# Editing an antibody against a putative pterin-4-alpha-carbinolamine dehydratase

Our target is a putative pterin-4-alpha-carbinolamine dehydratase from Koribacter versatilis: MSKTLTDPELQTALGSLHGWAKNGIAIERKYEFKDFLEAMKFVNKVADAAEAAGHHPDIQIVYSRVTLQLTSHDSGGVTHRDIKMAGRLNEIHP

Our starting antibody Fv has heavy (HC) and light (LC) chains, each numbered sequentially: VH: QVQLVQSGAEVKKPGASVKVSCKASGYTFTFYNINWVRQAPRQGLEWMGMIILRGGLIRYAQKFKDRVTMTRDTSTSTVYMELSSLRSEDTAVYYCARTTNSELGLAITYWGQGTLVTVSS VL: DIVMTQTPLSLSVTPGQPASISCRSSESLLLDDGDSLLYWYLHKPGQPPQLLIYLASNRYSGVPDRFSGSGSGTDFTLKISRVEAEDVGVYYCMQTLQIPYTFGGGTKVEIK

Modelled complex:
Amino acid sequence: MSKTLTDPELQTALGSLHGWAKNGIAIERKYEFKDFLEAMKFVNKVADAAEAAGHHPDIQIVYSRVTLQLTSHDSGGVTHRDIKMAGRLNEIHP
Amino acid sequence: QVQLVQSGAEVKKPGASVKVSCKASGYTFTFYNINWVRQAPRQGLEWMGMIILRGGLIRYAQKFKDRVTMTRDTSTSTVYMELSSLRSEDTAVYYCARTTNSELGLAITYWGQGTLVTVSS
Amino acid sequence: DIVMTQTPLSLSVTPGQPASISCRSSESLLLDDGDSLLYWYLHKPGQPPQLLIYLASNRYSGVPDRFSGSGSGTDFTLKISRVEAEDVGVYYCMQTLQIPYTFGGGTKVEIK
């Protein structure tokens, strides 16, 4: 079971994770796209990265809006795995 | 491209203060943390602290917390490090350096050119 | 504070020969995913330090493949398979597991 980040540790990590914010036991980023097709193109890139890393965000799609949440369910909070995945997702969509 | 440009060399007397500037360009200033690292003559690298620009939170190495102040000016994309009550052992090259994307585990990747601070009577 | 201990303090290497630098941390740097929060830097005189290896074993962008990192937890090694003149400088390991971030004492690499 992975150790969850303390609030100070999380704030330090979030300093290099623009767009991501704490939301309960997760970190979250919201995206706006021109239309549904552009949103789905982004989601498919997210899916590829998540499969490659073996770590998957919760993905919510409402038309042209996408919400990604990262948490380590087995640990009950944010771990370094979530932080590293969020960094990868920011490379996909800066 | 990412650039960190520091203020020029300084000569100070013991007991004085020095304020080193670090101007960032080529990226969004508030997206990454800025670290300060120094190297005294014939010694290794020493981390002094960081400023978390997104929220303004500051982290200091315990050794420096009573003498170091870090500030920022977002309108000029500039961070400042001020070291007070200078002693001869504070003679060093001072670097500002940006934390990178967390995919790399908060590595320090982009460094300023360094600022020599000499403390002598 | 996590103490980082490097050996040797210096190396004098014939061009084209390998070099190996050791780093030991006073506490484990290992994460649950198998990565270690350990980094290698090269510091040449007159230049800022440059990142070579991140997370113990990954070469940073633009770093030649003659550089390799290995190890996990507390014991780490940087290897240069064939030392070139441009590799001269002081090598440092560094950890980001906890504040203060700490560097090893450095290993100076010179050409004979």

Every structure and outcome here comes from prediction, not measurement.

## Mutant 1

We begin with HC F31→Y, HC R54→K and HC N101→A. The phenylalanine rests against target H18, the arginine hydrogen-bonds to the target backbone at L14, L17 and W20, and the asparagine bonds to target G87 and E91.

This combination is expected to help, and becomes the working design. Tyrosine adds a hydrogen bond to H18, lysine keeps only the L14 bond, and alanine settles against target S16 and L17. Both the added hydroxyl and the smaller alanine may improve the fit.

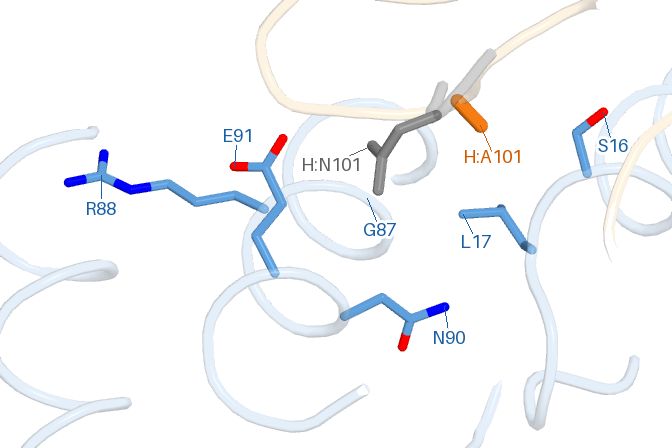
HC N101→A near target S16, L17, G87 and E91, with the old side chain gray, the new orange and the target blue. In every panel, a dashed line is a polar contact in that particular model; the text follows the consensus of the predictions, so the two can differ.

## Mutant 2

Next come HC Y31→F and HC K54→R, reverting the partners of target H18 and L14, plus HC N33→D. That asparagine bonds to target T12's backbone and contacts G15 and S16.

Together they are expected to hurt. Arginine regains its bond to target L17, but the H18 and T12 bonds disappear, probably because neither phenylalanine nor aspartate has a side-chain donor.

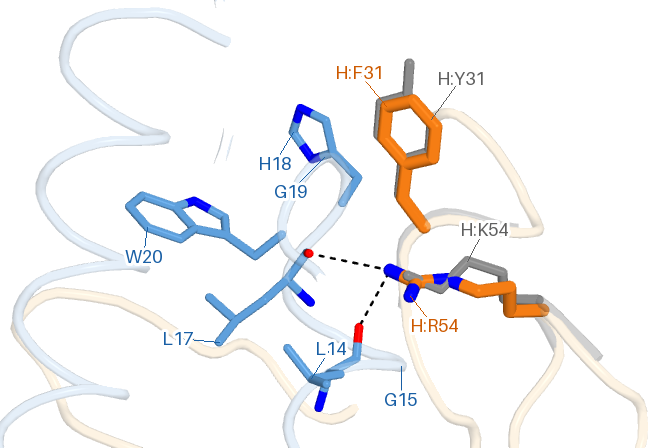
HC K54→R and HC Y31→F near target L14, L17 and H18.

## Mutant 3

Now combine HC Y31→F and HC N33→D with LC Q98→K, where glutamine hydrogen-bonds to target K3.

We expect this to hurt badly. The same H18 and T12 bonds to the target vanish, and the new lysine sits beside K3, where repulsion may add to the cost.

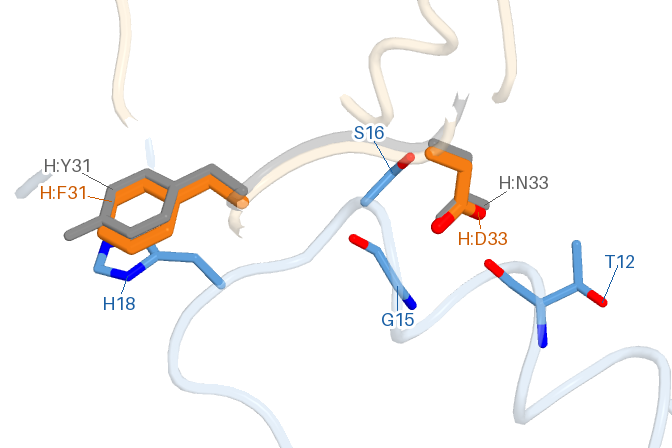
HC Y31→F and HC N33→D near target T12, S16 and H18.

## Mutant 4

Consider HC L53→V, HC L57→I and HC T99→F. The first leucine has no lasting contact, the second touches target Q11, and the threonine's backbone bonds to target S16.

These edits are expected to help, so all three carry forward. Valine and isoleucine behave like their predecessors, while phenylalanine keeps the backbone bond and covers target T12 and S16. That extra packing against the helix is a plausible contributor.

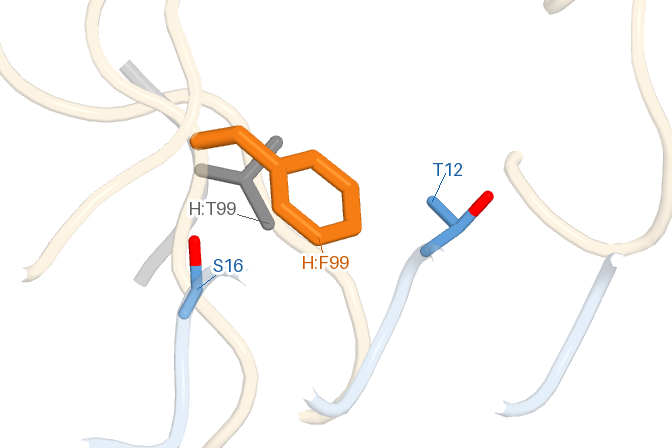
HC T99→F beside target T12 and S16.

## Mutant 5

What about HC G56→N, HC I58→T and LC Q98→K? In the present working design, none of these positions consistently touches the target.

We expect little difference, and keep none. The new residues also lack lasting contacts, which probably explains the draw.

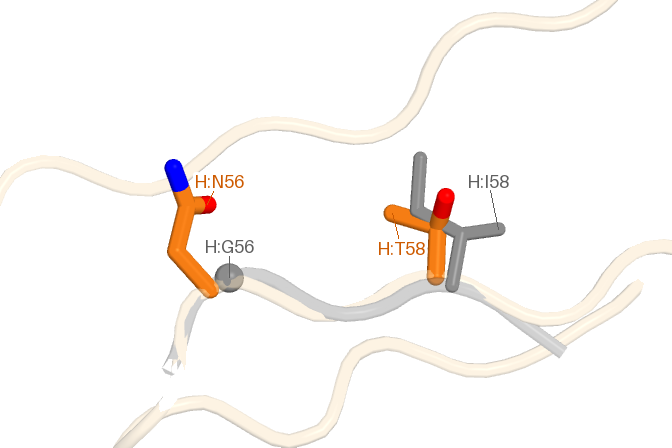
HC G56→N and HC I58→T, with no target residue near enough to draw.

## Mutant 6

Here we have HC Y31→L, HC T100→K and HC A101→F. Tyrosine bonds to target H18, threonine grazes target S16, and alanine nestles against target A13 and L17.

The set is expected to hurt severely. Leucine loses the H18 bond and lysine only brushes target E91. The new ring reaches target S16, L17 and I83, but HC F99 loses its contacts, suggesting that added bulk displaces CDR-H3.

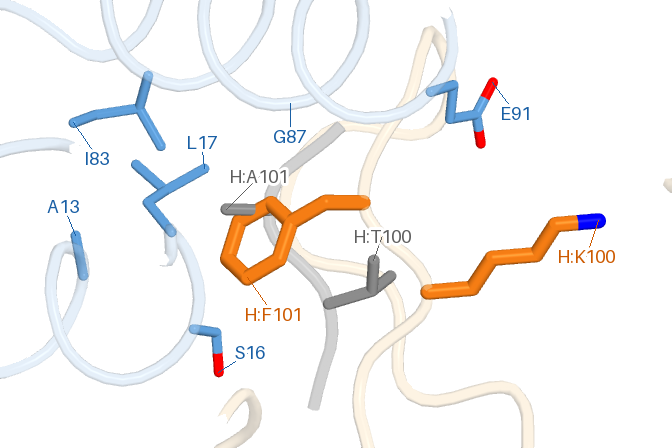
HC A101→F and HC T100→K near target L17, I83 and E91, with the old binder overlaid on the new pose.

## Mutant 7

Take HC N33→D, HC I52→F and HC A101→Q. On the target helix, asparagine bonds to T12, isoleucine lies against Q11 and T12, and alanine meets A13 and nearby L17.

This is expected to hurt greatly. No reliable pose emerges, so we have no new contacts to read; crowding and a lost donor are only possibilities.

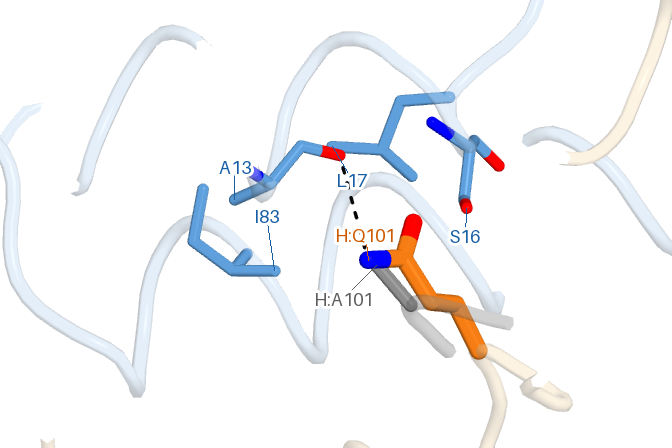
HC A101→Q near target A13, S16, L17 and I83.

## Mutant 8

We turn to HC Y31→I, LC L31→I and LC D33→N. The first two positions contact target H18 and H80 respectively, and the aspartate forms a salt bridge with target K84.

We expect these to hurt substantially, and the complex cannot be placed with confidence. Removing both a hydroxyl and a negative charge may be responsible.

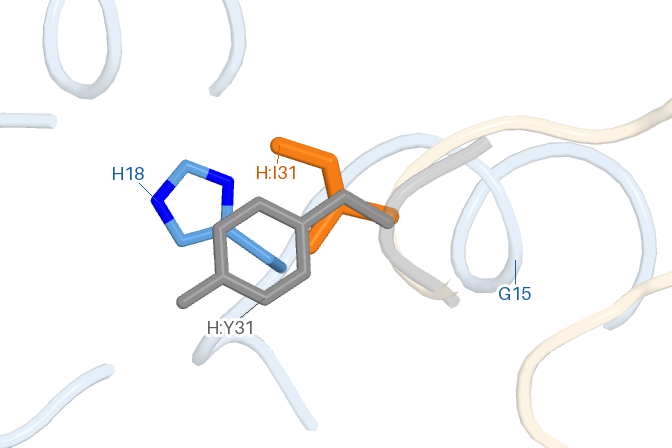
HC Y31→I near target G15 and H18.

## Mutant 9

HC Y31→F, HC N33→E and HC I52→F replace the partners of target H18, T12 and Q11.

The trio is expected to hurt sharply. The pose is too uncertain to interpret, though two larger side chains might crowd the helix.

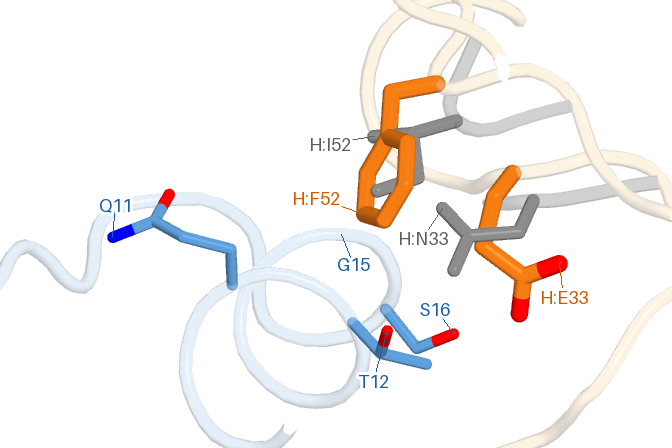
HC N33→E and HC I52→F near target Q11, T12 and G15.

## Mutant 10

HC G56→N and HC I58→T return, now with LC I99→E. None of the old residues holds a steady contact.

This mutant is expected to help, and becomes our working design. Glutamate hydrogen-bonds to target T12, and HC R59 regains bonds to target P8 and T12. Mutant 5 shared both HC edits and those regained bonds without benefit, which points toward the glutamate.

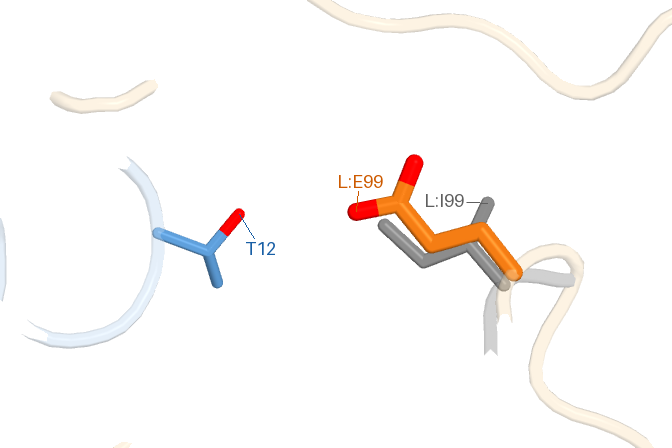
LC I99→E beside target T12.

## Mutant 11

Now try HC I52→F, HC T100→E and LC D35→N. Isoleucine touches target Q11, threonine skims target S16, and aspartate pairs with target K84.

The edits are expected to hurt. Phenylalanine covers target Q11 and T12, but HC I57 loses Q11, and glutamate still only skims S16. Salt bridges to target K84 and R88 are lost, probably outweighing the new packing.

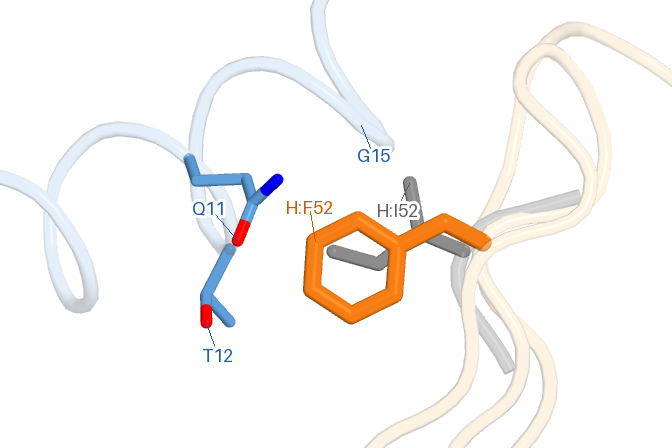
HC I52→F near target Q11, T12 and G15.

## Mutant 12

Next are HC I52→S, HC R59→Q and HC S102→T. Isoleucine touches target Q11, arginine bonds to target P8, Q11 and T12, and serine grazes the helix around target K84.

We expect them to hurt considerably. All three replacements make only glancing contact. Losing the long arginine's hydrogen-bond network is a likely cause, though it is not isolated here.

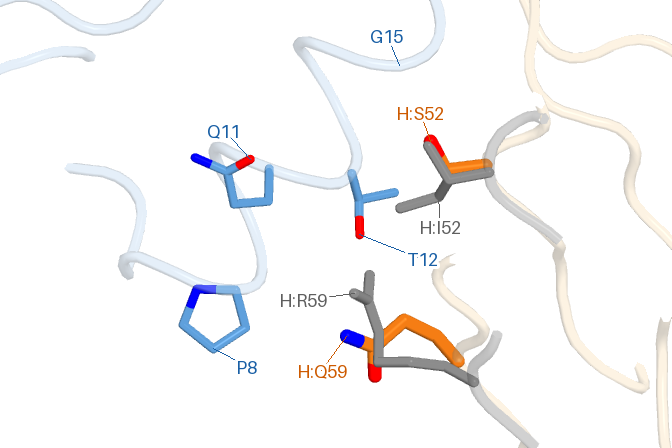
HC R59→Q and HC I52→S near target P8, Q11 and T12.

## Mutant 13

Look at HC Y31→F, HC N33→V and LC L31→I, at positions facing target H18, T12 and H80.

These are expected to hurt slightly. The replacements keep their packing on target H18, G15 and H80, but the H18 and T12 bonds go. New backbone bonds from HC Y32 and HC A101 may soften the loss.

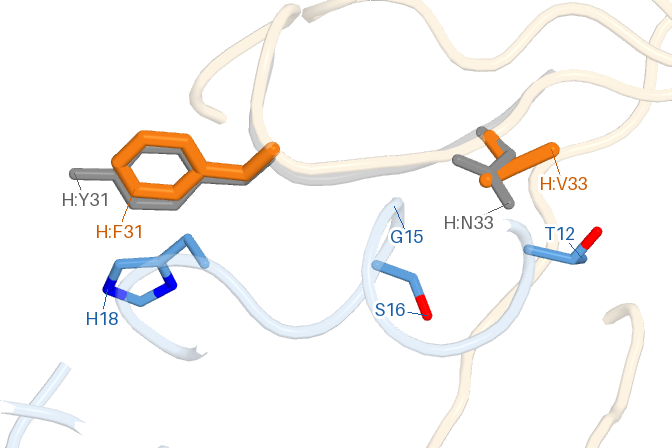
HC Y31→F and HC N33→V near target T12, G15 and H18.

## Mutant 14

We move to HC Y31→L, HC K54→Y and LC D32→F. Tyrosine bonds to target H18, lysine now just brushes target L14 and W20, and aspartate touches target S2.

The combination is expected to hurt a great deal. Without a dependable pose, contacts cannot tell us why.

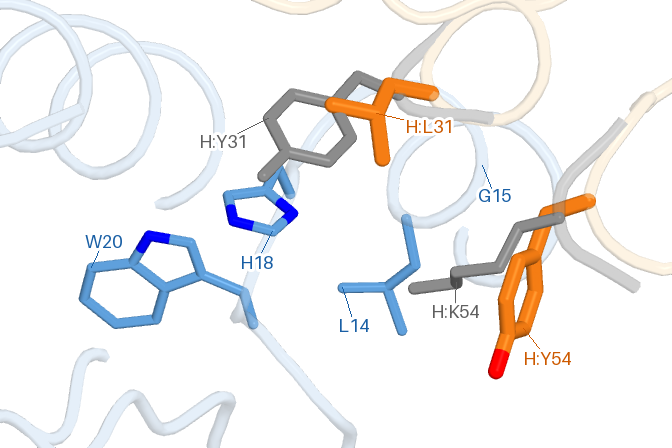
HC Y31→L and HC K54→Y near target L14, H18 and W20.

## Mutant 15

Suppose we make HC N33→S, HC T100→N and LC L55→Y. The original asparagine bonds to target T12, while the others lightly touch target S16 and K84.

That is expected to hurt. Tyrosine leans on K84 and the new asparagine still grazes S16, but serine loses target T12 and G15, perhaps because it is too short.

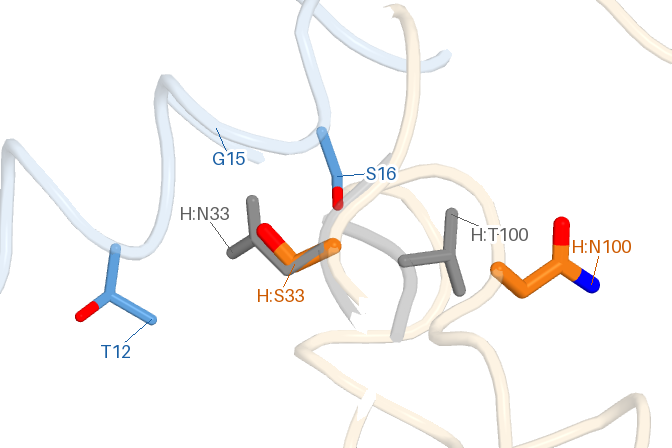
HC N33→S and HC T100→N near target T12, G15 and S16.

## Mutant 16

Here come HC M50→H, HC I57→K and LC L55→D. Methionine rests on target T12, isoleucine on target Q11, and leucine grazes target K84.

The expected effect is roughly neutral, so the working design stays. Histidine keeps T12, lysine lets go of Q11, and aspartate forms a salt bridge with K84. Gains and losses seem to cancel.

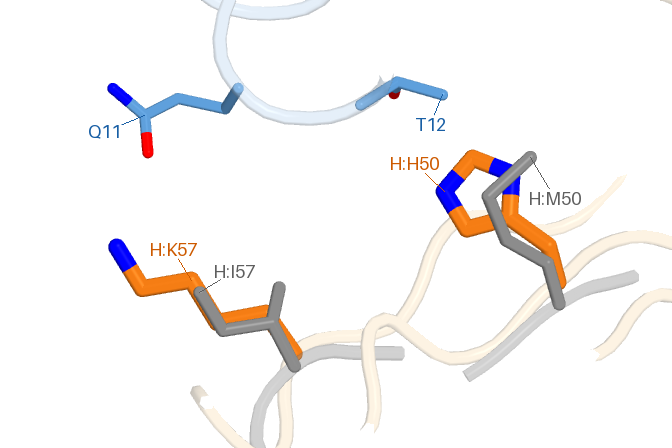
HC M50→H and HC I57→K near target Q11 and T12.

## Mutant 17

Consider HC T30→S, HC F99→R and HC A101→M. Threonine brushes target G15, phenylalanine contacts target T12 and S16, and alanine meets target A13 and L17.

We expect this to hurt heavily. Serine changes little, but arginine finds no stable partner and methionine lies against target N90 and E91. CDR-H3 apparently loses its seat around T12.

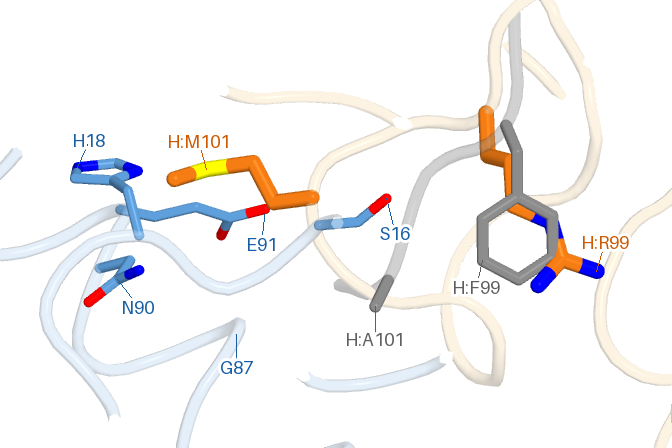
HC A101→M and HC F99→R near target S16, N90 and E91, with the old binder overlaid on the new pose.

## Mutant 18

Now take HC Y31→N, HC E103→Q and LC D32→W. Tyrosine bonds to target H18, glutamate pairs with target R88 close to E91, and aspartate touches target S2.

These edits are expected to hurt. Yet asparagine keeps the H18 bond, glutamine bonds to E91, and tryptophan spreads over target M1, S2 and R81. The lost salt bridge or tyrosine ring may matter more.

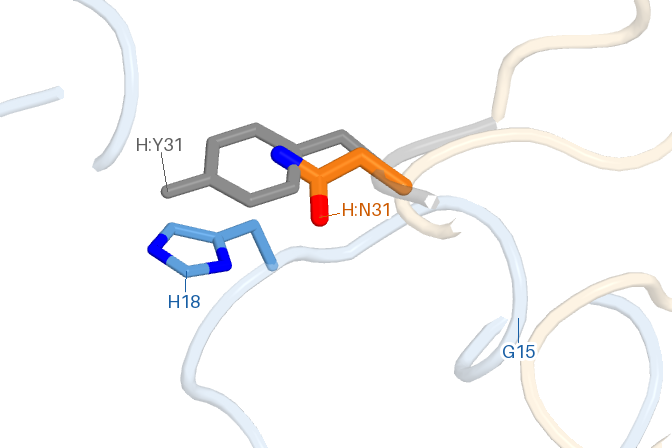
HC Y31→N near target G15 and H18.

## Mutant 19

HC Y31→F, HC F99→Q and HC A101→N alter the contacts with target H18, T12 and A13.

We expect the group to hurt. Asparagine recovers its bonds to target G87 and E91, but the H18 bond goes and glutamine hardly reaches target T12 or S16. The recovered bonds apparently cannot repay those losses.

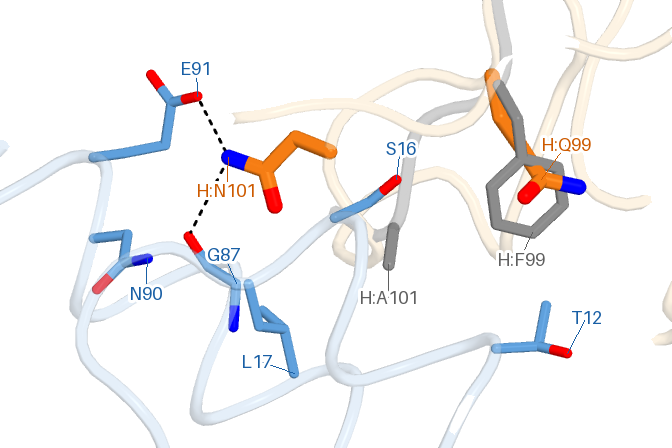
HC A101→N and HC F99→Q near target T12, S16, G87 and E91, with the old binder overlaid on the new pose.

## What this target wants

Our best design is mutant 10, which also carries the edits of mutants 1 and 4: VH: QVQLVQSGAEVKKPGASVKVSCKASGYTFTYYNINWVRQAPRQGLEWMGMIIVKGNITRYAQKFKDRVTMTRDTSTSTVYMELSSLRSEDTAVYYCARFTASELGLAITYWGQGTLVTVSS VL: DIVMTQTPLSLSVTPGQPASISCRSSESLLLDDGDSLLYWYLHKPGQPPQLLIYLASNRYSGVPDRFSGSGSGTDFTLKISRVEAEDVGVYYCMQTLQEPYTFGGGTKVEIK

Together, these edits are expected to help greatly over the start, and the interface is confidently predicted.

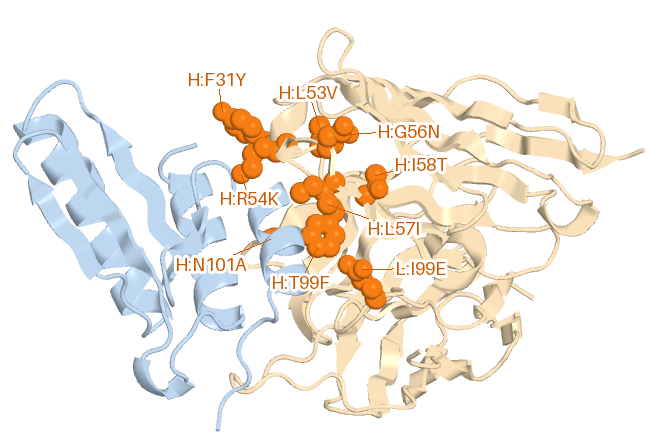
The final complex, with the target pale blue, the binder pale orange and changed side chains as orange spheres.

The predictions favor a close fit around the target's P8 to S16 helix. They prefer hydrogen-bond donors at HC N33 and HC R59, an acceptor for target T12 at LC E99, an aromatic ring at HC F99 and a small side chain at HC A101. HC M50, HC I52 and HC I57 supply nonpolar packing, while HC Y31 offers target H18 both a ring and a hydroxyl.

Along the target's H80 to E91 helix, they favor acids facing bases: LC D33 and LC D35 for target K84, and HC E103 for target R88. LC L31 and HC L106 cover target H80.

Because edits came in groups, the warnings are inferences. Avoid acids at HC 33, bulk at HC 52 or HC 101, polar replacements at HC 99, and trading away HC R59's hydrogen bonds or the salt bridges.